# Side-chain replacements in an antibody Fv against a molybdopterin synthase sulfur carrier subunit

The target, whose residues carry no prefix, is the molybdopterin synthase sulfur carrier subunit from Caldisericota: MKVNLLFFGEAKTIMKQDSIEIEFKGSNIKDLKTFLLKENPKLCNILENSMFAVNMEYRSLDAELKNGDTVAVIPPVEGG

The starting Fv, with heavy (H:) and light (L:) chains each numbered sequentially, is: VH: QVQLQHSGGGLEQPGGSLRISCAASGFTNKHYYMSWVRQAPGKGLQWVSTINDKGTKMHYADSVRGRFTVSRDTSKNMVYLQMNSLRVEDTALYYCVKLEILDVFWGQGTLVTVSS VL: DIQMTQSPATLSVSPGETVTLSCRASQSVFISLAWYRHKAGQAPMILVSGASTRASGAPARFSGSGYGTEFTLTITSLQSEDFAVYYCLQTANPRITFGQGTKVEVK

Here is the predicted structure of the unmutated complex.
Amino acid sequence: MKVNLLFFGEAKTIMKQDSIEIEFKGSNIKDLKTFLLKENPKLCNILENSMFAVNMEYRSLDAELKNGDTVAVIPPVEGG
Amino acid sequence: QVQLQHSGGGLEQPGGSLRISCAASGFTNKHYYMSWVRQAPGKGLQWVSTINDKGTKMHYADSVRGRFTVSRDTSKNMVYLQMNSLRVEDTALYYCVKLEILDVFWGQGTLVTVSS
Amino acid sequence: DIQMTQSPATLSVSPGETVTLSCRASQSVFISLAWYRHKAGQAPMILVSGASTRASGAPARFSGSGYGTEFTLTITSLQSEDFAVYYCLQTANPRITFGQGTKVEVK
């Protein structure tokens, strides 16, 4: 499955880019999260508490993904 | 830095048509949404329409649904608003807005005037 | 659609004061909340995005806070250019919605 990832906050810093297109084996955000942890272990701490949005809408980990979806990775905010 | 350049505003009569456009540049992410937002004289900001990153899913405010059509050319980073069956209450400064879940960027706007 | 309610509607203050503006969402928008300053005849100026991230070019006297349904914008040491209308905007879905605005005017 191919999806477009957008990175915000600390996730953007770790990945050193705003966005990437990826291909992974899976069907939902939980599978995507597992794939991201394998590809870049530095994400472990921030993905634990990150929020995810699919096509501009916040979704839970069991949300199904479709080929071509855009998924935003939104780490917790350190306070303002 | 993000730049949003408008074109196509002007004067039309009620029942007429007008097409406005916006060129987006200054960024590398291709997966952004675009909205049209307007401000009528003496009024607040009003959302008009949104189009997704692929140009395949469109959303409209009830006041414009069936009369306005949003579209885009993703290869040129262009977004368009085709305004048909114009009404006097469509008179406003129209802004294009680059949208992401956490970030928004505004253009300068283009004036659309509808009067007989 | 997600309704955004701002308060107060109008705030009369003097230069140099610190003010807090409020924005409430009818359902959770998480942190997808932005604040704008809008002066007549000008494009809206983004001040804060992502609830608490000050926008590039926004003065340091602006700070945002909130999560879910309750959000605030704080302006410390109010300057003459800060007498304007302030809007909140949610971006938690493609049908974006605005608050009705808070007018900050000179006392």

All structures and effects on binding described here are computed, and none is measured.

## Step 1: H:T28K and L:F30M

H:T28K with L:F30M is predicted to impair binding severely. In the starting design, the first template, H:T28 in CDR-H1 grazes D18, while L:F30 in CDR-L1 rests against M51 and Y58. Lysine might be expected to suit a nearby aspartate, but the variant has no reliable placement on the target, so contacts cannot explain the loss.

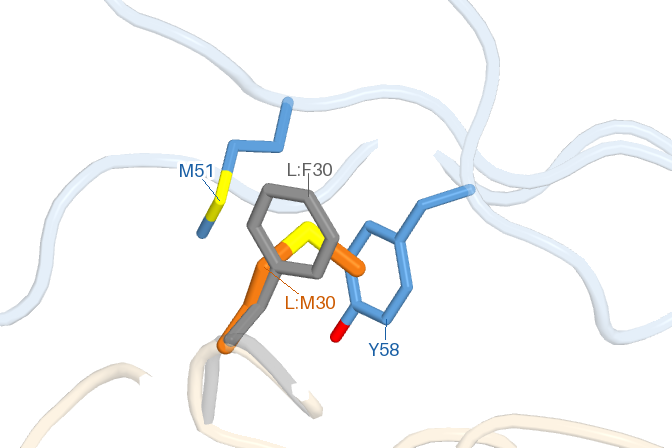
L:F30M beside M51 and Y58, overlaid on the template's pose, with the old side chain gray, the new one orange and target residues blue. Each close-up shows one of several predicted models, with close polar atoms joined by dashes; some don't hold up in repeat predictions, and the text doesn't count them.

## Step 2: H:I101T and L:I31Y

Combining H:I101T and L:I31Y gives a poorer predicted binder. H:I101 in CDR-H3 reaches across F8, A53, M56, Y58 and I74, whereas the smaller, more polar threonine meets only F8 and A72. In CDR-L1, tyrosine keeps M51 and V77, trades I74 for P76 and hydrogen bonds to the V77 backbone. H:I101T and L:I31Y also come with the loss of the L:N93 and L:P94 contacts to M56, so thinner coverage of this hydrophobic surface is a plausible cause.

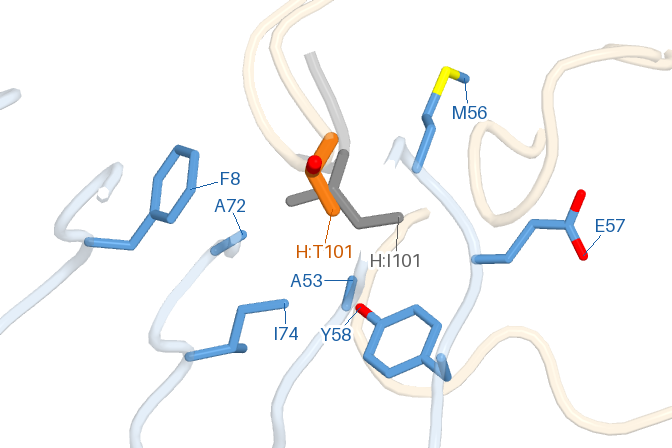
H:I101T among F8, A53, M56, Y58, A72 and I74.

## Step 3: H:Y33L and L:F30M

Predicted affinity falls with H:Y33L and L:F30M. The CDR-H1 tyrosine lies against N55 and M56 and hydrogen bonds to the N55 backbone; leucine retains only M56. Methionine preserves both partners of L:F30, but the backbone hydrogen bond between L:N93 and M56 disappears. A looser hold on the N55–M56 loop may be responsible.

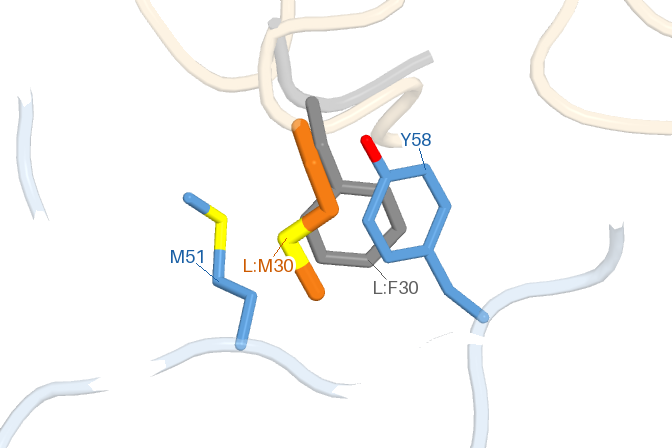
L:F30M next to M51 and Y58.

## Step 4: H:D53P and L:F30Q

H:D53P together with L:F30Q is predicted to improve binding, and this variant becomes the template. Proline in CDR-H2 gives up the aspartate's hydrogen bond to T70, and neighboring H:K54 releases G68. Glutamine still lies along M51 and Y58, so that contact needs no aromatic ring. Elsewhere, H:T28 gains a hydrogen bond to D18, H:E100 meets L6 and H:D103 meets F8. The Fv may be exchanging its CDR-H2 contacts for a closer fit to the target's strands.

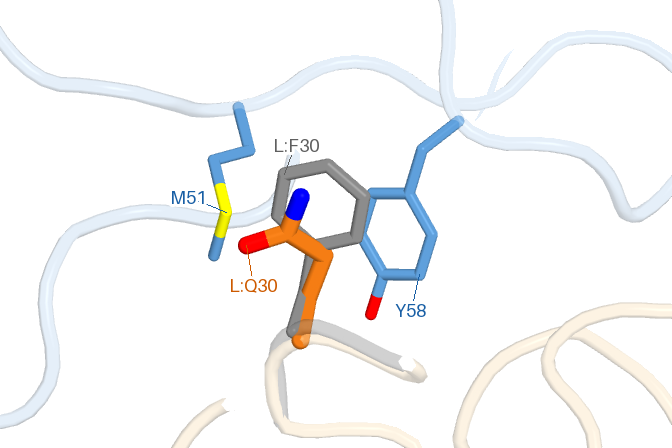
L:F30Q with M51 and Y58.

## Step 5: H:E100T and H:I101P

The CDR-H3 replacements H:E100T and H:I101P yield a better predicted binder and are both carried forward. Threonine keeps the glutamate's contact with L6 and adds F8, plausibly because a short, uncharged side chain suits these nonpolar residues. Proline retains A53 and M56 and gains A72, while leaving F8, Y58 and I74; its ring may compensate by stiffening the loop. H:H31 shifts from N4 to S19 and I20, hydrogen bonding to S19, and H:T28 loses its bond to D18.

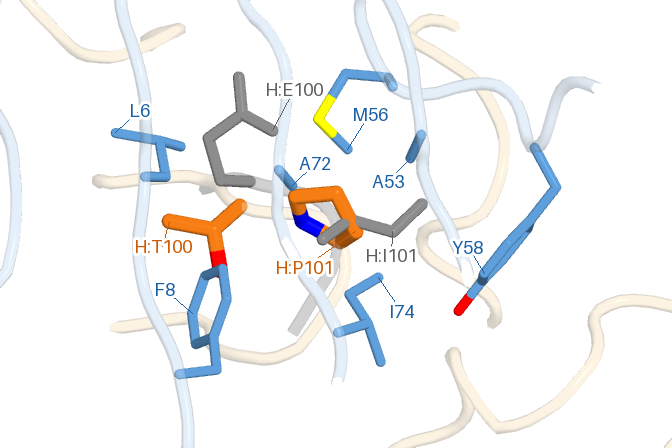
H:E100T and H:I101P with L6, F8, A53, M56, Y58, A72 and I74.

## Step 6: L:T91S and L:N93T

With L:T91S and L:N93T in CDR-L3, the variant is inferior by the score. L:91 only brushes M56 before and after. L:T93 skims M56 and E57 without the backbone hydrogen bond that asparagine makes to M56, perhaps because a β-branched residue favors a different loop shape. The contacts of H:T100 with L6 and framework L:Y67 with M51 also lapse.

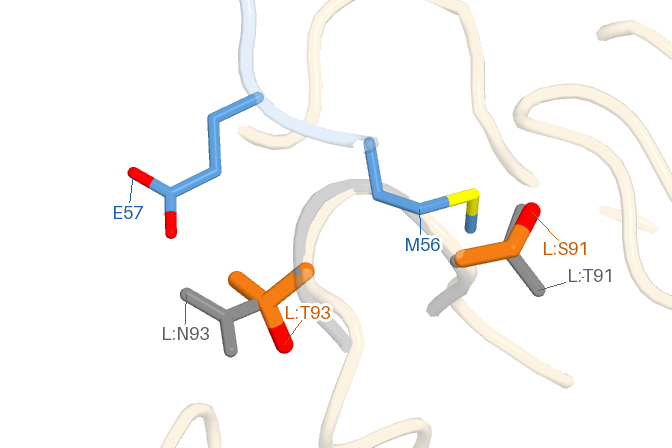
L:T91S and L:N93T near M56 and E57.

## Step 7: H:P101Q and L:S52E

H:P101Q paired with L:S52E is predicted to diminish binding sharply. In the template, proline sits against A53, M56 and A72, and L:S52 in CDR-L2 just reaches V77. No dependable complex emerges for the variant. Placing a flexible polar side chain in the nonpolar proline site is a possible cause, though the added charge could also contribute.

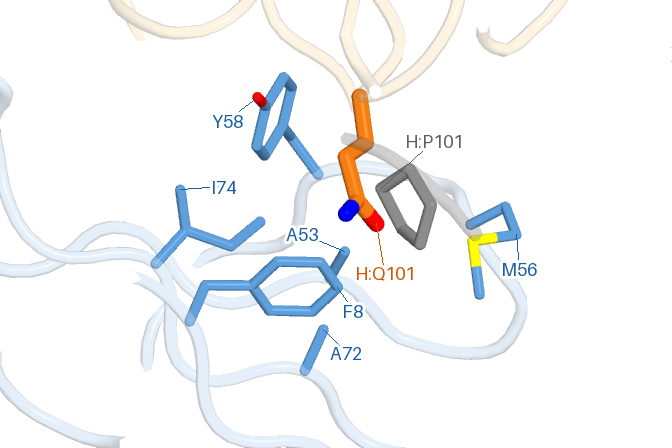
H:P101Q amid F8, A53, M56, Y58, A72 and I74.

## Step 8: H:L99M and L:S52R

Introducing H:L99M and L:S52R produces a far poorer predicted binder. Methionine in CDR-H3 contacts M56 as leucine does, arginine makes fuller contact with V77 than serine, and H:P101 gains I74. These contacts do not explain the decline.

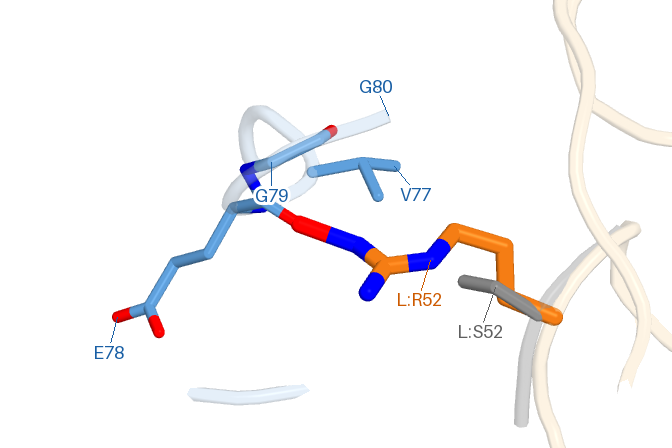
L:S52R beside V77, E78, G79 and G80.

## Step 9: L:I31E and L:S52N

Under L:I31E and L:S52N, predicted affinity falls steeply. L:I31 spans M51, I74 and V77, but glutamate keeps only M51, and a carboxylate is probably ill suited to that hydrophobic cluster. Asparagine remains as marginal to V77 as serine. H:T100 also parts from L6, and L:Y67 from M51.

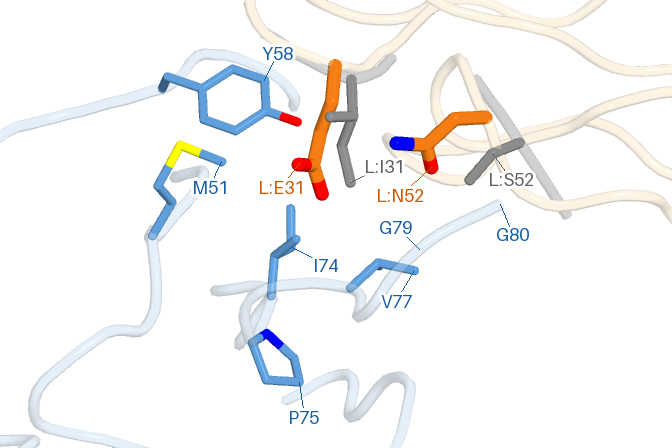
L:I31E and L:S52N with nearby target residues, including M51, I74 and V77.

## Step 10: H:H31L and H:Y32P

The adjacent CDR-H1 replacements H:H31L and H:Y32P are predicted to impair binding greatly. In the template, histidine hydrogen bonds to S19 and lies against I20, while tyrosine covers L6 and S19. Leucine cannot form that side-chain bond, and proline both removes the aromatic ring and constrains the backbone. Either could matter, but the variant's placement is too uncertain to tell.

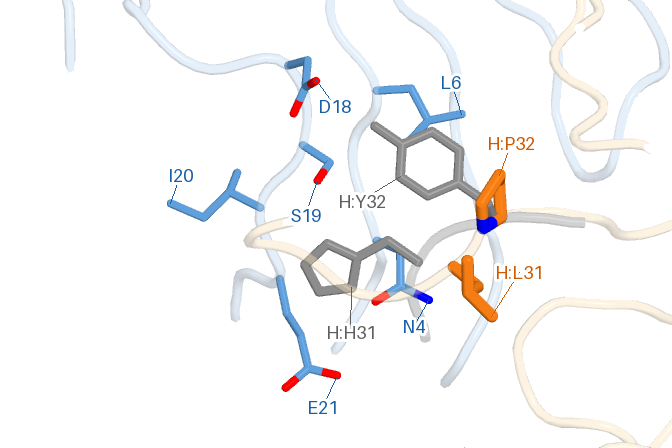
H:H31L and H:Y32P overlaid on the template's pose, near N4, L6, S19 and I20.

## Step 11: H:Y32R and L:A92L

A variant bearing H:Y32R and L:A92L is far inferior by the score. Arginine brings a charge to where tyrosine meets L6 and S19, and leucine adds bulk where the CDR-L3 alanine abuts Y58. Poor charge burial and crowding are both possible, although no credible binding arrangement is available to confirm either.

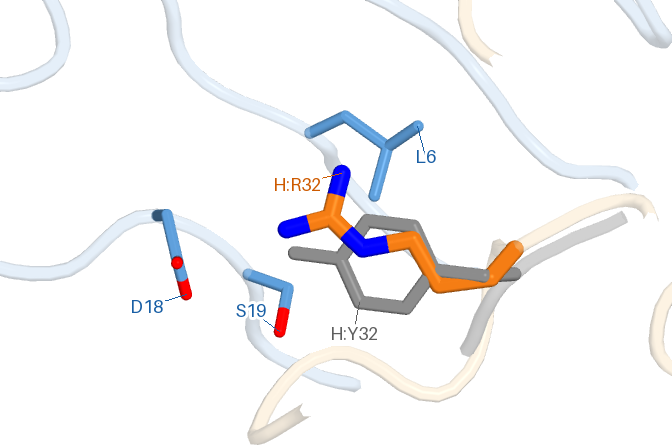
H:Y32R overlaid on the template's pose, with L6, D18 and S19.

## Step 12: H:L99A and L:T91I

H:L99A with L:T91I is predicted to diminish binding. Alanine scarcely reaches M56, which leucine contacts well, and the larger residue at L:91 remains at the margin of M56. H:P101 loses A53 and M56 while gaining I74, and H:T100 leaves L6. The leucine may therefore help seat CDR-H3 as a whole.

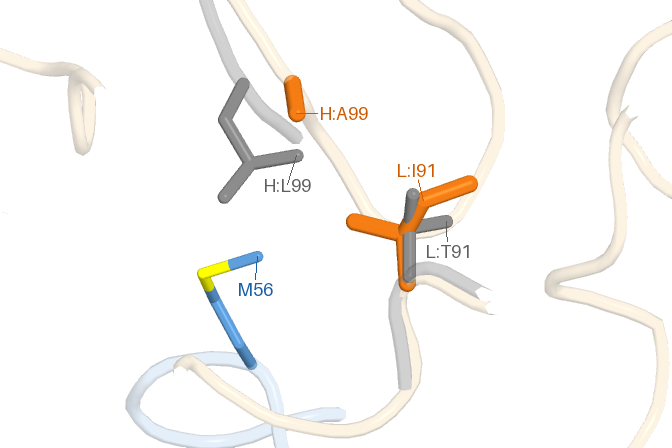
H:L99A and L:T91I around M56.

## Step 13: L:V29I and L:S32Y

Predicted affinity falls a long way with the CDR-L1 pair L:V29I and L:S32Y. L:V29 is only fleetingly in contact with Y58, whereas L:S32 both rests on it and hydrogen bonds to it. The variant finds no convincing position on the target, possibly because a tyrosine ring cannot fit the space that serine occupies.

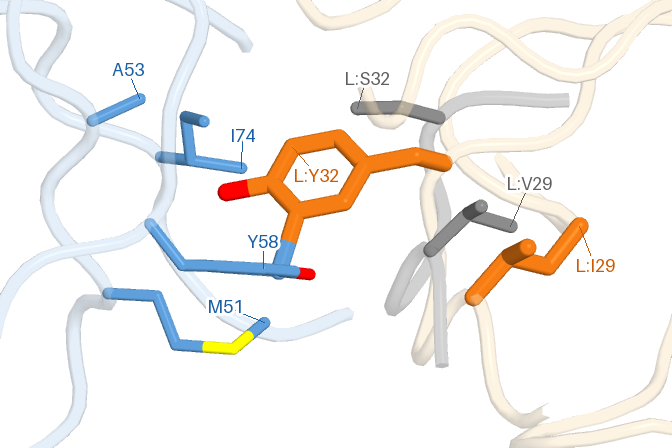
L:V29I and L:S32Y with M51, A53, Y58 and I74.

## Step 14: H:P53T and H:D103S

The combination of H:P53T and H:D103S is a poorer predicted binder. In the template, H:P53 lightly touches N4 and T70, and H:D103 in CDR-H3 grazes F8. The variant docks differently: threonine contacts the terminal G80 and forms a backbone hydrogen bond with it, while serine has no persistent partner. These peripheral positions may influence orientation more than their sparse contacts suggest.

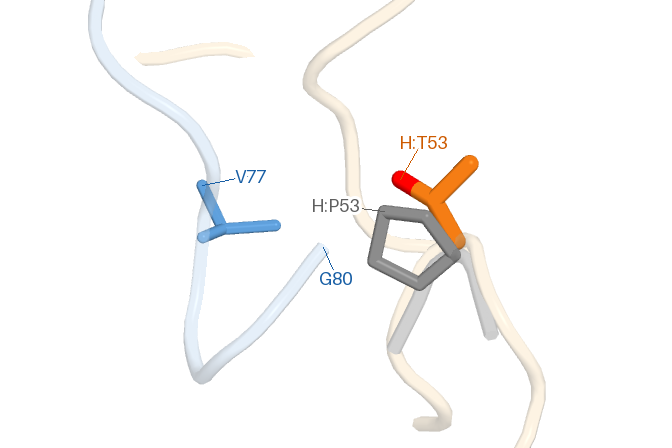
H:P53T near V77 and G80, with the template overlaid on the new pose.

## Step 15: H:N29F, H:Y33F and L:V29I

Together, H:N29F, H:Y33F and L:V29I are predicted to boost binding, and all three enter the template. H:F33 keeps the ring against N55 and M56 without the tyrosine's hydrogen bond to N55, and L:N93 loses its backbone bond to M56, so neither bond is essential. H:29 in CDR-H1 has no lasting target contact as either residue, and L:29 still only brushes Y58. The contacts leave the gain unexplained, though better packing within the Fv is conceivable. Since L:V29I is tolerated here, L:S32Y is the likelier cause of the loss in step 13.

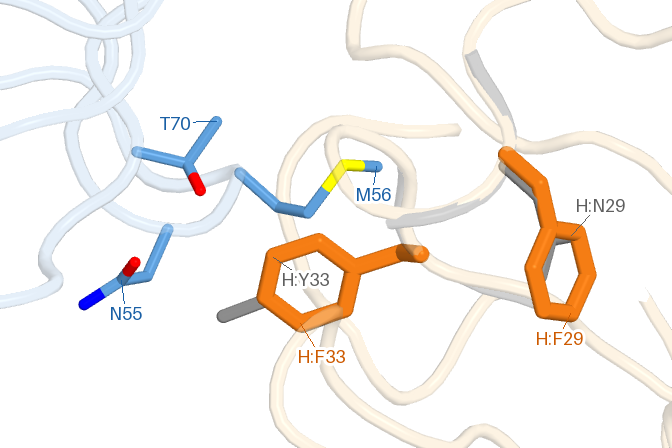
H:N29F and H:Y33F with N55, M56 and T70.

## Step 16: L:S32R and L:A92M

L:S32R and L:A92M make the Fv a much poorer predicted binder. Both replace small residues that contact Y58, and the serine also supplies a hydrogen bond. The modelled complex is unreliable, but the result agrees with steps 11 and 13 in suggesting little spare room around Y58.

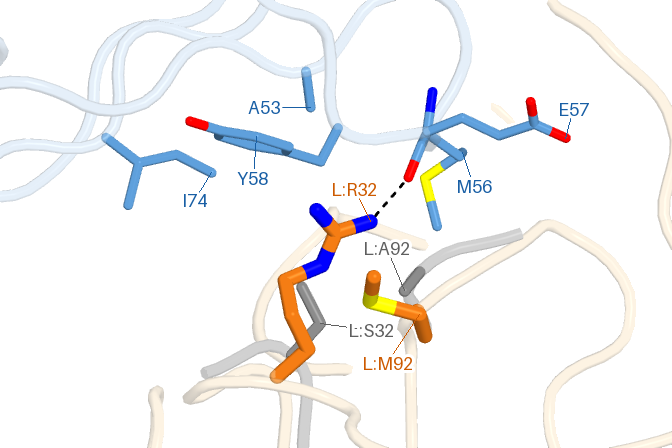
L:S32R and L:A92M with A53, M56, E57, Y58 and I74.

## Step 17: H:T100N and H:P101L

With H:T100N and H:P101L, predicted affinity falls heavily. Leucine leaves A72 but covers F8, A53, M56, Y58 and I74, as the original isoleucine does, and adds a backbone hydrogen bond to M56. Asparagine, however, abandons the threonine's partners L6 and F8 and only skims M56, E57 and Y58, while H:Y32 loses S19. CDR-H3 appears to rearrange, at a cost that broader contact at H:101 does not repay.

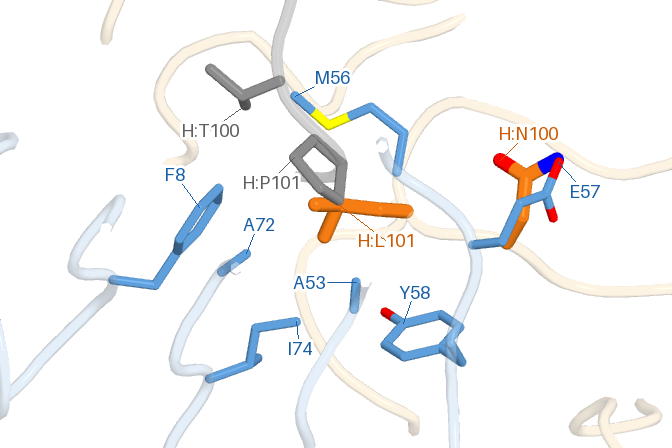
H:T100N and H:P101L among F8, A53, M56, E57, Y58, A72 and I74.

## What the target favors

The best design is the template from step 15, carrying H:N29F, H:Y33F, H:D53P, H:E100T, H:I101P, L:V29I and L:F30Q. It is a far better predicted binder than the starting Fv, with a confidently modelled interface.

Its sequence is: VH: QVQLQHSGGGLEQPGGSLRISCAASGFTFKHYFMSWVRQAPGKGLQWVSTINPKGTKMHYADSVRGRFTVSRDTSKNMVYLQMNSLRVEDTALYYCVKLTPLDVFWGQGTLVTVSS VL: DIQMTQSPATLSVSPGETVTLSCRASQSIQISLAWYRHKAGQAPMILVSGASTRASGAPARFSGSGYGTEFTLTITSLQSEDFAVYYCLQTANPRITFGQGTKVEVK

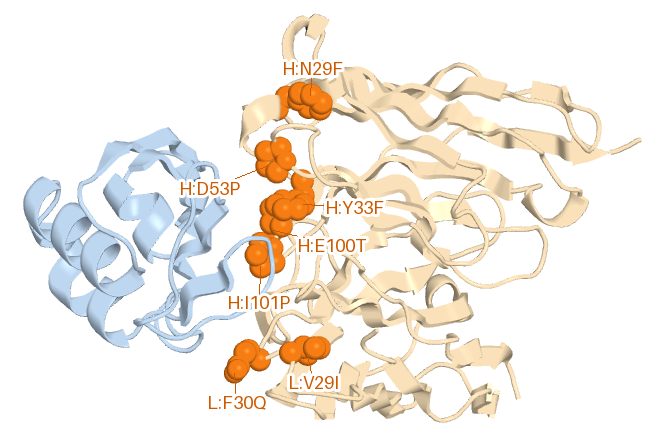
The final complex, with the target pale blue, the binder pale orange and side chains that differ from the start as orange spheres.

Because every step combines replacements, preferences at single positions remain inferences. The predictions favor a compact, largely nonpolar CDR-H3 on the target's hydrophobic face: H:L99 on M56, H:T100 on L6 and F8, H:P101 against A53, M56 and A72, and H:L102 on F8 and I74. Beside it, they favor a hydrogen-bonding H:H31 at S19, an aromatic H:Y32 over L6, and a ring at H:33 against N55 and M56, with no need for a hydroxyl. Proline is the preferred residue tried at H:53, despite making little contact.

On the light chain, the predictions favor aliphatic L:I31 across M51, I74 and V77, and small residues at L:32 and L:92 around Y58, with serine providing a hydrogen bond. L:30 accepts glutamine against M51 and Y58, and L:P94 helps enclose M56.

The changes to avoid, on these predictions, are added bulk around Y58, charge at L:31 or H:32, polar replacements at H:101 and truncation of H:L99. Every variant that alters L:S52 also fares much worse, although always alongside another replacement. Extra contacts or hydrogen bonds do not by themselves raise predicted affinity.